# Mutating an antibody against ribosomal protein bS20

Let's begin with the surface our antibody covered. It was a mostly helical patch on bS20, a protein of the small ribosomal subunit, here from Alphaproteobacteria. A leucine and an alanine offered a small nonpolar platform, with a glutamate, a lysine and a group of arginines nearby.

The target sequence: MANHKSAKKSIRQIQKRADVNKARKSRVKTYIKKVLEAIASGKNDDARKVLSEVQSEIDRGVTKGIFKKNTASRRISRLAARVKAMAA

The starting antibody Fv: VH: QVQLQQSGPRLVRPSQTLSLTCAISGDSISSSSSQWSWIRQSPSRGLEWLGRTYYQSRWYNDYAVSVKSRITVNPDTSRNQFTLQLNSVTPEDTALYYCARQSFSDSYGSRFAFDYWGQGTLVTVSS VL: QSALTQPASVSGSPGQSITISCTGTSSDIEDLNLVNWYQQHPDKAPKVLLYEVSKRPSGVSSRFSGSKSGNTASLTISGLQAEDQADYHCSSVGIEQPFVFGGGTKLTVL

The predicted pose of the binder on its target:
Amino acid sequence: MANHKSAKKSIRQIQKRADVNKARKSRVKTYIKKVLEAIASGKNDDARKVLSEVQSEIDRGVTKGIFKKNTASRRISRLAARVKAMAA
Amino acid sequence: QVQLQQSGPRLVRPSQTLSLTCAISGDSISSSSSQWSWIRQSPSRGLEWLGRTYYQSRWYNDYAVSVKSRITVNPDTSRNQFTLQLNSVTPEDTALYYCARQSFSDSYGSRFAFDYWGQGTLVTVSS
Amino acid sequence: QSALTQPASVSGSPGQSITISCTGTSSDIEDLNLVNWYQQHPDKAPKVLLYEVSKRPSGVSSRFSGSKSGNTASLTISGLQAEDQADYHCSSVGIEQPFVFGGGTKLTVL
Repeated sequence: MANHKSAKKSIRQIQKRADVNKARKSRVKTYIKKVLEAIASGKNDDARKVLSEVQSEIDRGVTKGIFKKNTASRRISRLAARVKAMAA
Repeated sequence: QVQLQQSGPRLVRPSQTLSLTCAISGDSISSSSSQWSWIRQSPSRGLEWLGRTYYQSRWYNDYAVSVKSRITVNPDTSRNQFTLQLNSVTPEDTALYYCARQSFSDSYGSRFAFDYWGQGTLVTVSS
Repeated sequence: QSALTQPASVSGSPGQSITISCTGTSSDIEDLNLVNWYQQHPDKAPKVLLYEVSKRPSGVSSRFSGSKSGNTASLTISGLQAEDQADYHCSSVGIEQPFVFGGGTKLTVL
């Protein structure tokens, strides 16, 4: 069974993972805001650049179980379609 | 200082095209920091953004999903104006139509907001 | 159905504070940091009241303040006055189209 030292180590690992996941969620929110600002202002190059970062962060979040795959895939598709329409 | 002056017919028959013009003074339609929209208002739907035109190295358009198949917004740089064309109108298109500007320059202090509006044109679609 | 929901009407007495809500759906409104508020008196075009949630343009009274929490943005009017009787509209940036308005709120000053 887990002893006192093993329980303390498990608590530290859980907190470290929680901090990393919180930072990842915050970065995704920041990138989504930037994509939406670029869409609103019509800045196509900025939108495409930030979309690549959002897609990377969302994909990592799905792998880590922070985001649901189907929801994340639909969000990426919507953002990509909007950015592609700006480029047209 | 910026002023938007609207013109166009106030009565349109069903199935015809609604056409409105917005003349701009105090700004350039081709300014890369400004965008030019049409917005309509009705008692049943409130304010409804319809579409925009703007210049970023070339001309771009975006249209609301609800009217995308029927709408065209065109710039006219020689007259410093832009137009709305809405095809195949029905009585549900009866509304007060506005043109409006957005500025995306931080120096104006109302970024992303529609800061200048035309006087409005009440368009009735009726037999 | 609008992606931004506002109450149809709100009322208050002079001197009171009132709050008007603007609630976004989670699927189409990802970020309420770009919510704008407009005041519209009868037979007039809307006028910018607040932008980017809480910023006031020059000439807008400090009685008007904005905030957000979760998927809801709020406009608060303190020290309510008769001239505040008007329609109030929120707007935001959307994913499917760049701009969306709420349904509007009629404020009655009793």

Residues are numbered sequentially along each chain, not by an antibody convention. Every structure and every change in binding I describe was computed, and none was measured.

At the start, the heavy chain hydrogen-bonded to the target's backbone from Ile39 to Ser41, at the end of a helix. The light chain lay over target Leu36 and Ala40 and paired acidic side chains with Arg75 and Arg78. Each new design was made from the best so far, which I'll call the incumbent.

## Light-chain isoleucine 95 to threonine

Light-chain Ile95, in CDR-L3, rested against target Arg78 and made a backbone hydrogen bond to Arg82. Predicted affinity after the mutation to threonine stood far below the incumbent's. No reliable pose emerged, so we can only infer that a smaller, more polar side chain gave up useful packing.

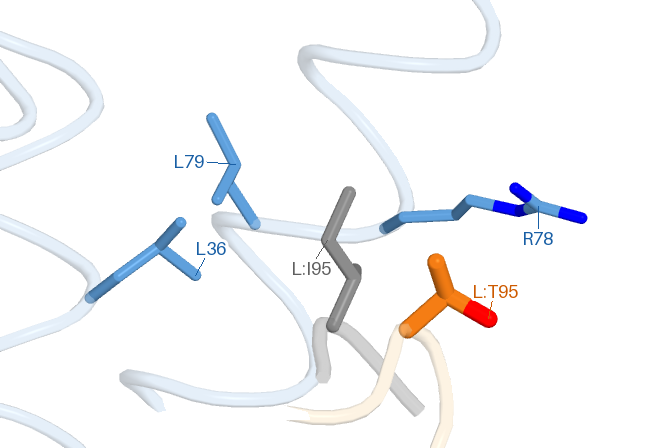
Light-chain isoleucine 95 (gray) to threonine (orange), overlaid on the earlier pose, with target Leu36, Arg78 and Leu79 in blue. Dashes in these pictures mark polar contacts in a single prediction; a bond that most other predictions lack is treated as absent in the text.

## Heavy-chain serine 103 to asparagine and light-chain valine 93 to leucine

Heavy-chain Ser103, in CDR-H3, had no consistent contact, while light-chain Val93, in CDR-L3, sat against target Leu36. In the design carrying asparagine and leucine, the modelled bond with the target was stronger, and this became the incumbent.

Light-chain Leu93 reached both Leu36 and Ala40 on the target, and heavy-chain Asn103 still had no partner. The longer leucine plausibly covered more of the platform, though this design could not separate the two mutations.

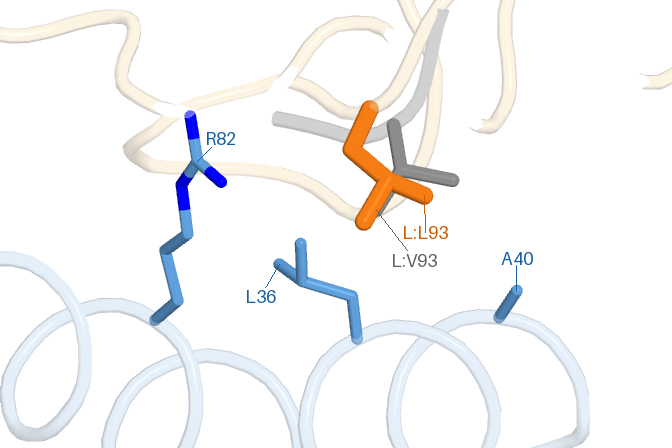
Light-chain valine 93 to leucine, overlaid in the new pose, with target Leu36, Ala40 and Arg82.

## Light-chain serine 27 to asparagine and leucine 34 to phenylalanine

Over in CDR-L1, light-chain Ser27 grazed target Arg78, and light-chain Leu34 leaned on target Glu37. Asparagine and phenylalanine together had essentially no effect on predicted binding, so the incumbent stayed.

The asparagine brushed target Arg74 and Arg78, and the ring spanned Lys33 and Glu37. Notice that touching more of the target brought no evident gain.

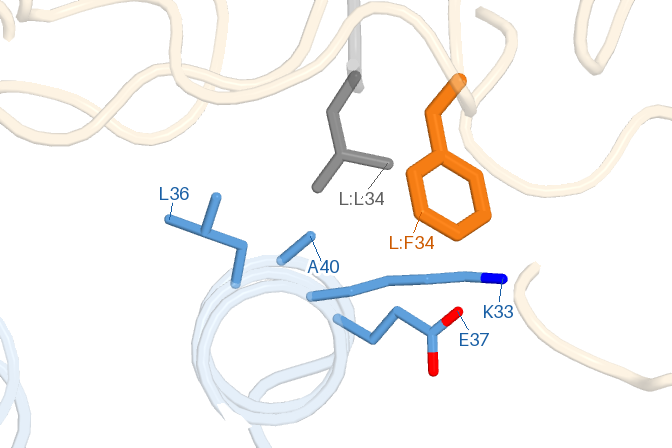
Light-chain leucine 34 to phenylalanine, with target Lys33, Leu36, Glu37 and Ala40.

## Light-chain leucine 93 to aspartate

Light-chain Leu93, remember, covered target Leu36 and Ala40. With aspartate there, computed affinity fell far below the incumbent's, and the antibody could not be placed with confidence. The likely trouble was the cost of stripping water from a charge to set it against nonpolar side chains.

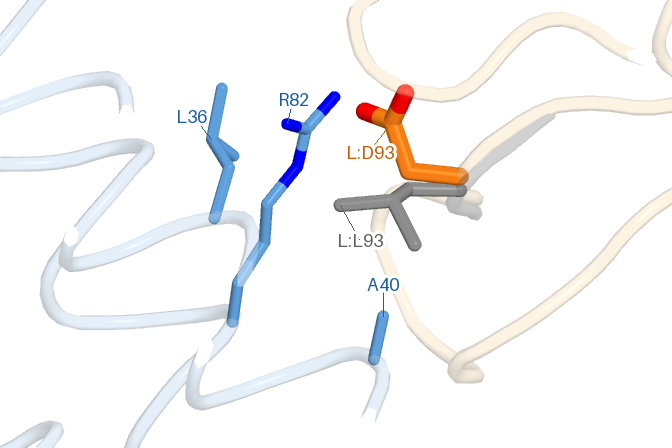
Light-chain leucine 93 to aspartate, overlaid on the earlier pose, with target Leu36, Ala40 and Arg82.

## Heavy-chain aspartate 106 to glutamate

Heavy-chain Asp106, in CDR-H3, had no regular partner on the target. In the glutamate design, predicted binding was about as strong as in the incumbent, which we kept. Glutamate found no partner either, so lengthening the side chain while keeping its charge probably changed little at the interface.

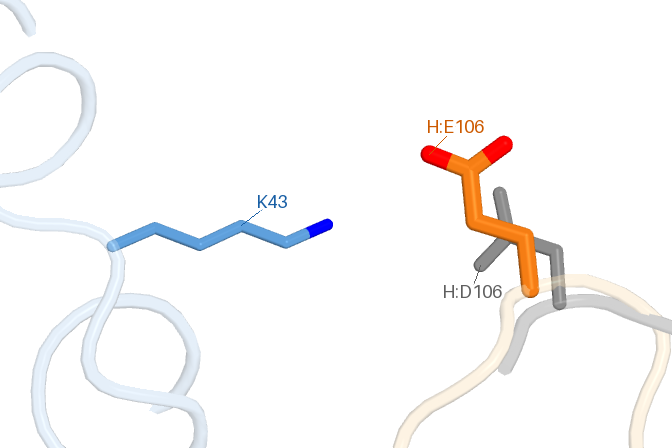
Heavy-chain aspartate 106 to glutamate, overlaid in the new pose, with target Lys43.

## Heavy-chain arginine 52 to glycine

Heavy-chain Arg52, in CDR-H2, hydrogen-bonded to the backbone of target Ile39 and Ala40. The prediction for glycine was strongly unfavorable, with no dependable pose. Removing the whole side chain may have left a gap or made the loop too flexible.

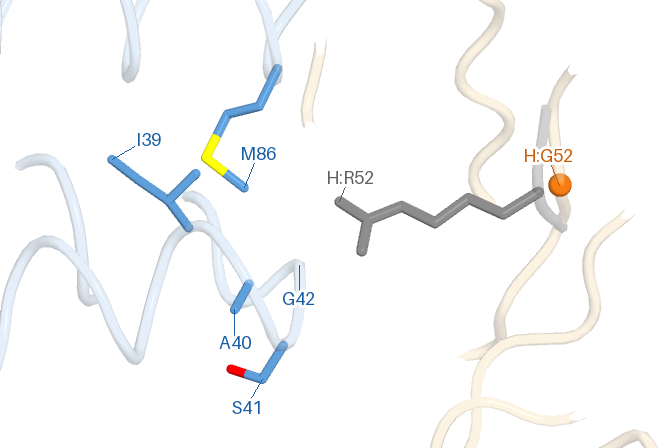
Heavy-chain arginine 52 to glycine, overlaid on the earlier pose, with target Ile39, Ala40, Ser41, Gly42 and Met86.

## Heavy-chain arginine 52 to alanine

Next, that same arginine, with its bonds to the target's backbone, became alanine. Expected affinity stood far below the incumbent's, and again there was no trustworthy pose. Alanine is much less flexible than glycine, so glycine's backbone freedom was probably not the whole story.

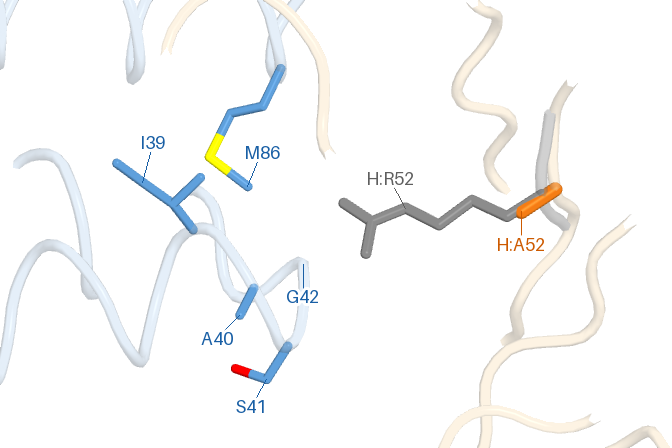
Heavy-chain arginine 52 to alanine, overlaid on the earlier pose, with target Ile39, Ala40, Ser41, Gly42 and Met86.

## Heavy-chain arginine 52 to threonine

And what about threonine in place of the arginine that held target Ile39 and Ala40? In this design, modelled binding was about as strong as in the incumbent, which kept its place.

Threonine made no lasting contact, but heavy-chain Phe112 picked up target Ser41, and light-chain Pro98 picked up target Ala40. So the arginine's hydrogen bonds were apparently replaceable. Perhaps the branched threonine supported the local structure in a way that glycine and alanine could not.

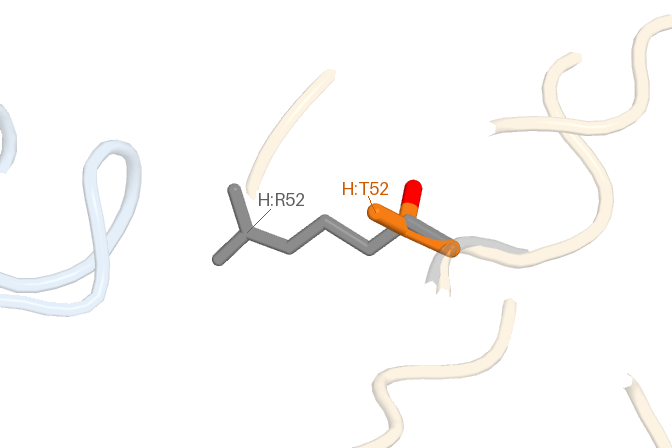
Heavy-chain arginine 52 to threonine, overlaid in the new pose, with no target residue near enough to draw.

## Light-chain isoleucine 29 to asparagine and leucine 93 to threonine

Light-chain Ile29, in CDR-L1, had no stable contact, while light-chain Leu93 lay on target Leu36 and Ala40. Changing them to asparagine and threonine was roughly neutral for predicted binding, and neither mutation was kept.

The asparagine found no partner, and the threonine only skimmed the platform. Heavy-chain Tyr60 gained target Asn44, while heavy-chain Phe112 lost target Glu37. Gains and losses may have cancelled.

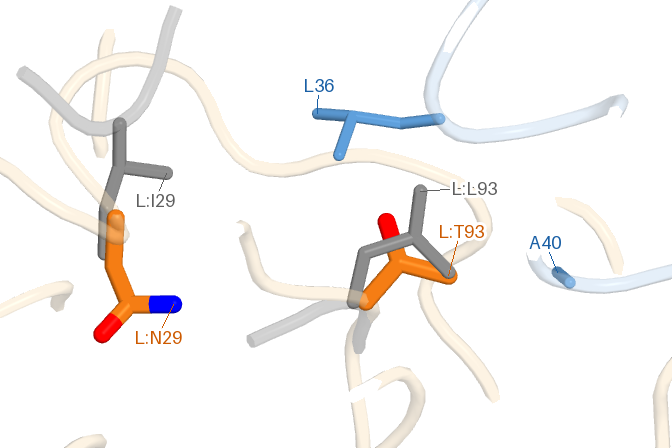
Light-chain leucine 93 to threonine and isoleucine 29 to asparagine, overlaid in the new pose, with target Leu36 and Ala40.

## Light-chain isoleucine 95 to aspartate

In the incumbent, light-chain Ile95 just brushed target Arg82. Predicted affinity after the mutation to aspartate stood below the incumbent's.

The aspartate also merely grazed that arginine, and the pose shifted. Light-chain Asp28 formed a salt bridge with target Arg82, and light-chain Asp31 took over target Arg75 from light-chain Glu30. You might expect an acid to suit this basic patch, but it made no salt bridge itself. As with threonine at this position, losing nonpolar bulk was the likely cost.

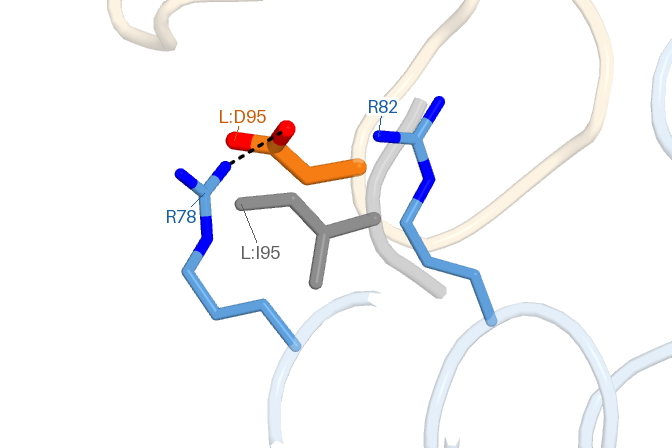
Light-chain isoleucine 95 to aspartate, with target Arg78 and Arg82.

## Light-chain leucine 34 to tyrosine

Light-chain Leu34 still rested on target Glu37. In the tyrosine design, the computed bond with the target was stronger, giving us a new incumbent.

The ring lay against target Lys33 and Glu37, and the tyrosine hydrogen-bonded to that glutamate. Elsewhere, heavy-chain Tyr54 and Tyr60 engaged target Asn44, and light-chain Glu30 met target Ile32. Phenylalanine had packed similarly without a gain, which pointed to the hydroxyl, although that earlier design carried a second mutation.

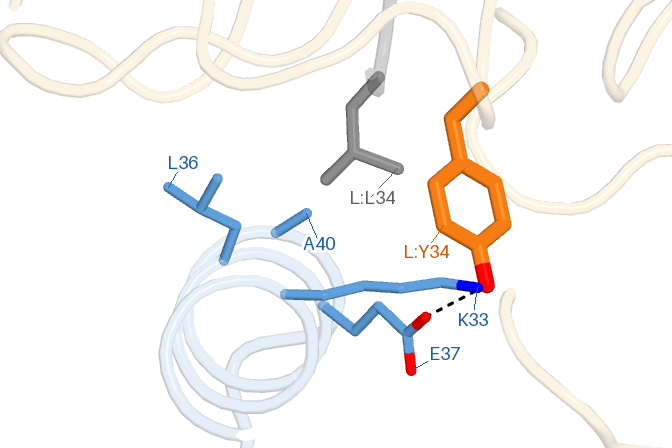
Light-chain leucine 34 to tyrosine, with target Lys33, Leu36, Glu37 and Ala40.

## Heavy-chain arginine 52 to serine and asparagine 61 to glutamine

Back in CDR-H2, heavy-chain Arg52 held the backbone of target Ile39 and Ala40, and heavy-chain Asn61 lightly touched target Ala85, Met86 and Ala87. Serine and glutamine together were predicted to be very unfavorable.

No convincing pose remained. Serine lacks threonine's branch and may have failed as glycine and alanine did, but the glutamine could have shared the blame.

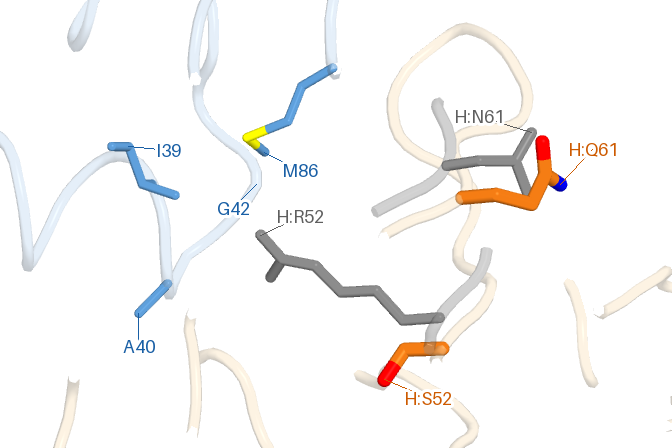
Heavy-chain arginine 52 to serine and asparagine 61 to glutamine, with target Ile39, Ala40, Gly42 and Met86.

## Heavy-chain tyrosine 60 to valine

Heavy-chain Tyr60, also in CDR-H2, lay against target Asn44. Modelled affinity after the mutation to valine stood about level with the incumbent's, so tyrosine stayed.

Valine settled on target Met86 instead. Heavy-chain Tyr54 lost its hydrogen bond to target Asn44, while light-chain Ser27 gained one to target Arg78, in what looked like an even trade.

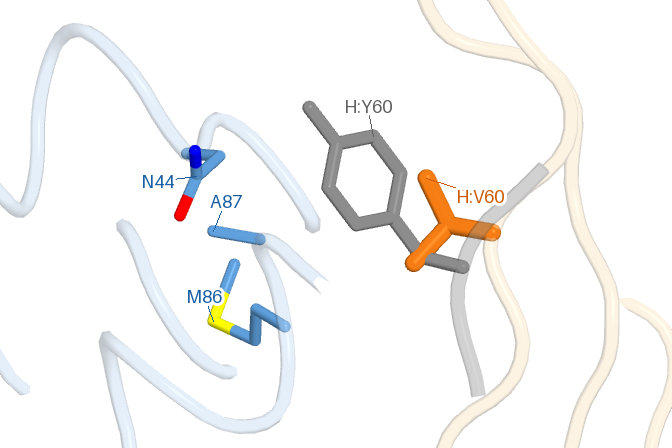
Heavy-chain tyrosine 60 to valine, with target Asn44, Met86 and Ala87.

## Heavy-chain arginine 58 to leucine and light-chain leucine 93 to valine

Heavy-chain Arg58, in CDR-H2, had no firm contact at this stage, and light-chain Leu93 covered target Leu36 and Ala40. With leucine at the first position and valine restored at the second, predicted binding was weaker than in the incumbent.

The new leucine found no partner, and the valine reached only target Leu36. Heavy-chain Arg111 gained a salt bridge to target Glu37, but heavy-chain Arg52 came near the like charge of target Arg82. Heavy-chain Tyr54 and light-chain Pro98 also let go of target Asn44 and Arg82, respectively. Poorer coverage of the platform may have contributed, but threonine had been tolerated there with only light contact, and neither mutation was tested alone.

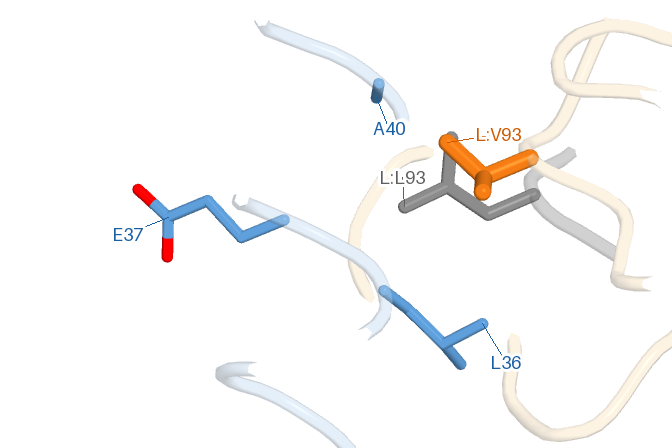
Light-chain leucine 93 to valine, with target Leu36, Glu37 and Ala40.

## Light-chain proline 98 to threonine

Light-chain Pro98, in CDR-L3, sat against target Arg82. The mutation to threonine was favorable for predicted binding, and this design became the incumbent.

Threonine packed against target Ala40 and hydrogen-bonded to Arg82. Heavy-chain Tyr54 also reached target Met86, and heavy-chain Arg58 engaged target Ala87. With both a methyl and a hydroxyl, threonine probably suited this boundary between nonpolar and charged surface.

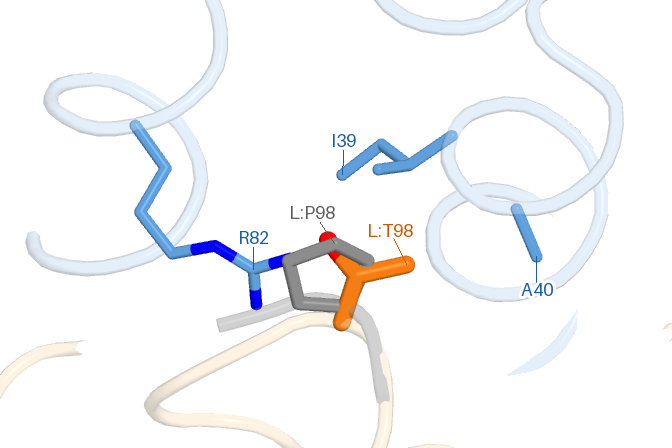
Light-chain proline 98 to threonine, with target Ile39, Ala40 and Arg82.

## Light-chain tyrosine 34 to glycine

Light-chain Tyr34 both rested on target Glu37 and hydrogen-bonded to it. Computed affinity after the mutation to glycine stood below the incumbent's.

Glycine kept no hold on the target. Other contacts rearranged, including a new salt bridge from heavy-chain Asp62 to target Arg82, but they apparently could not make up for the missing ring and hydroxyl.

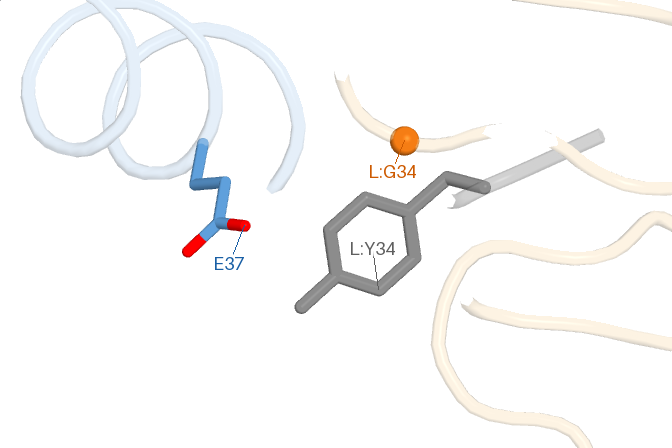
Light-chain tyrosine 34 to glycine, with target Glu37.

## The resulting design

The best design combined heavy-chain serine 103 to asparagine with three light-chain mutations: valine 93 to leucine, leucine 34 to tyrosine and proline 98 to threonine. Its predicted binding was far better than the starting design's, with moderate confidence in the modelled interface.

Its sequence: VH: QVQLQQSGPRLVRPSQTLSLTCAISGDSISSSSSQWSWIRQSPSRGLEWLGRTYYQSRWYNDYAVSVKSRITVNPDTSRNQFTLQLNSVTPEDTALYYCARQNFSDSYGSRFAFDYWGQGTLVTVSS VL: QSALTQPASVSGSPGQSITISCTGTSSDIEDLNYVNWYQQHPDKAPKVLLYEVSKRPSGVSSRFSGSKSGNTASLTISGLQAEDQADYHCSSLGIEQTFVFGGGTKLTVL

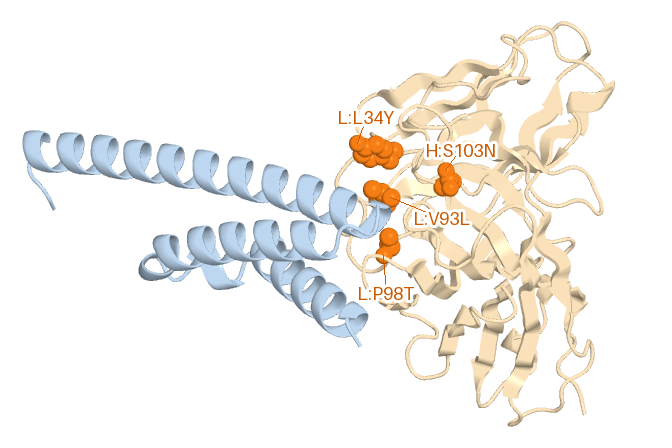
The whole final complex, with the target in pale blue, the antibody in pale orange and the mutated side chains as orange spheres.

So what did this target want? On the light chain, the predictions favored tyrosine at 34 to pack and hydrogen-bond with target Glu37, and threonine at 98 to link target Ala40 and Arg82. They favored nonpolar isoleucine at 95 and, less certainly, leucine at 93 over target Leu36 and Ala40. Around these, light-chain Glu30, Asp31 and Glu96 paired with target Arg75, Lys33 and Arg78, though those acids were never mutated.

On the heavy chain, Phe104 and Phe112, also untested, covered target Ala40 and Ser41. Position 52 did well with arginine against the target's backbone and about equally well with threonine, while positions 60 and 106 tolerated the mutations tried.

The predictions argued against glycine, alanine and probably serine at heavy-chain 52. On the light chain, they argued against glycine at 34, threonine at 95, and aspartate at either 93 or 95, even with the target's arginines so close by.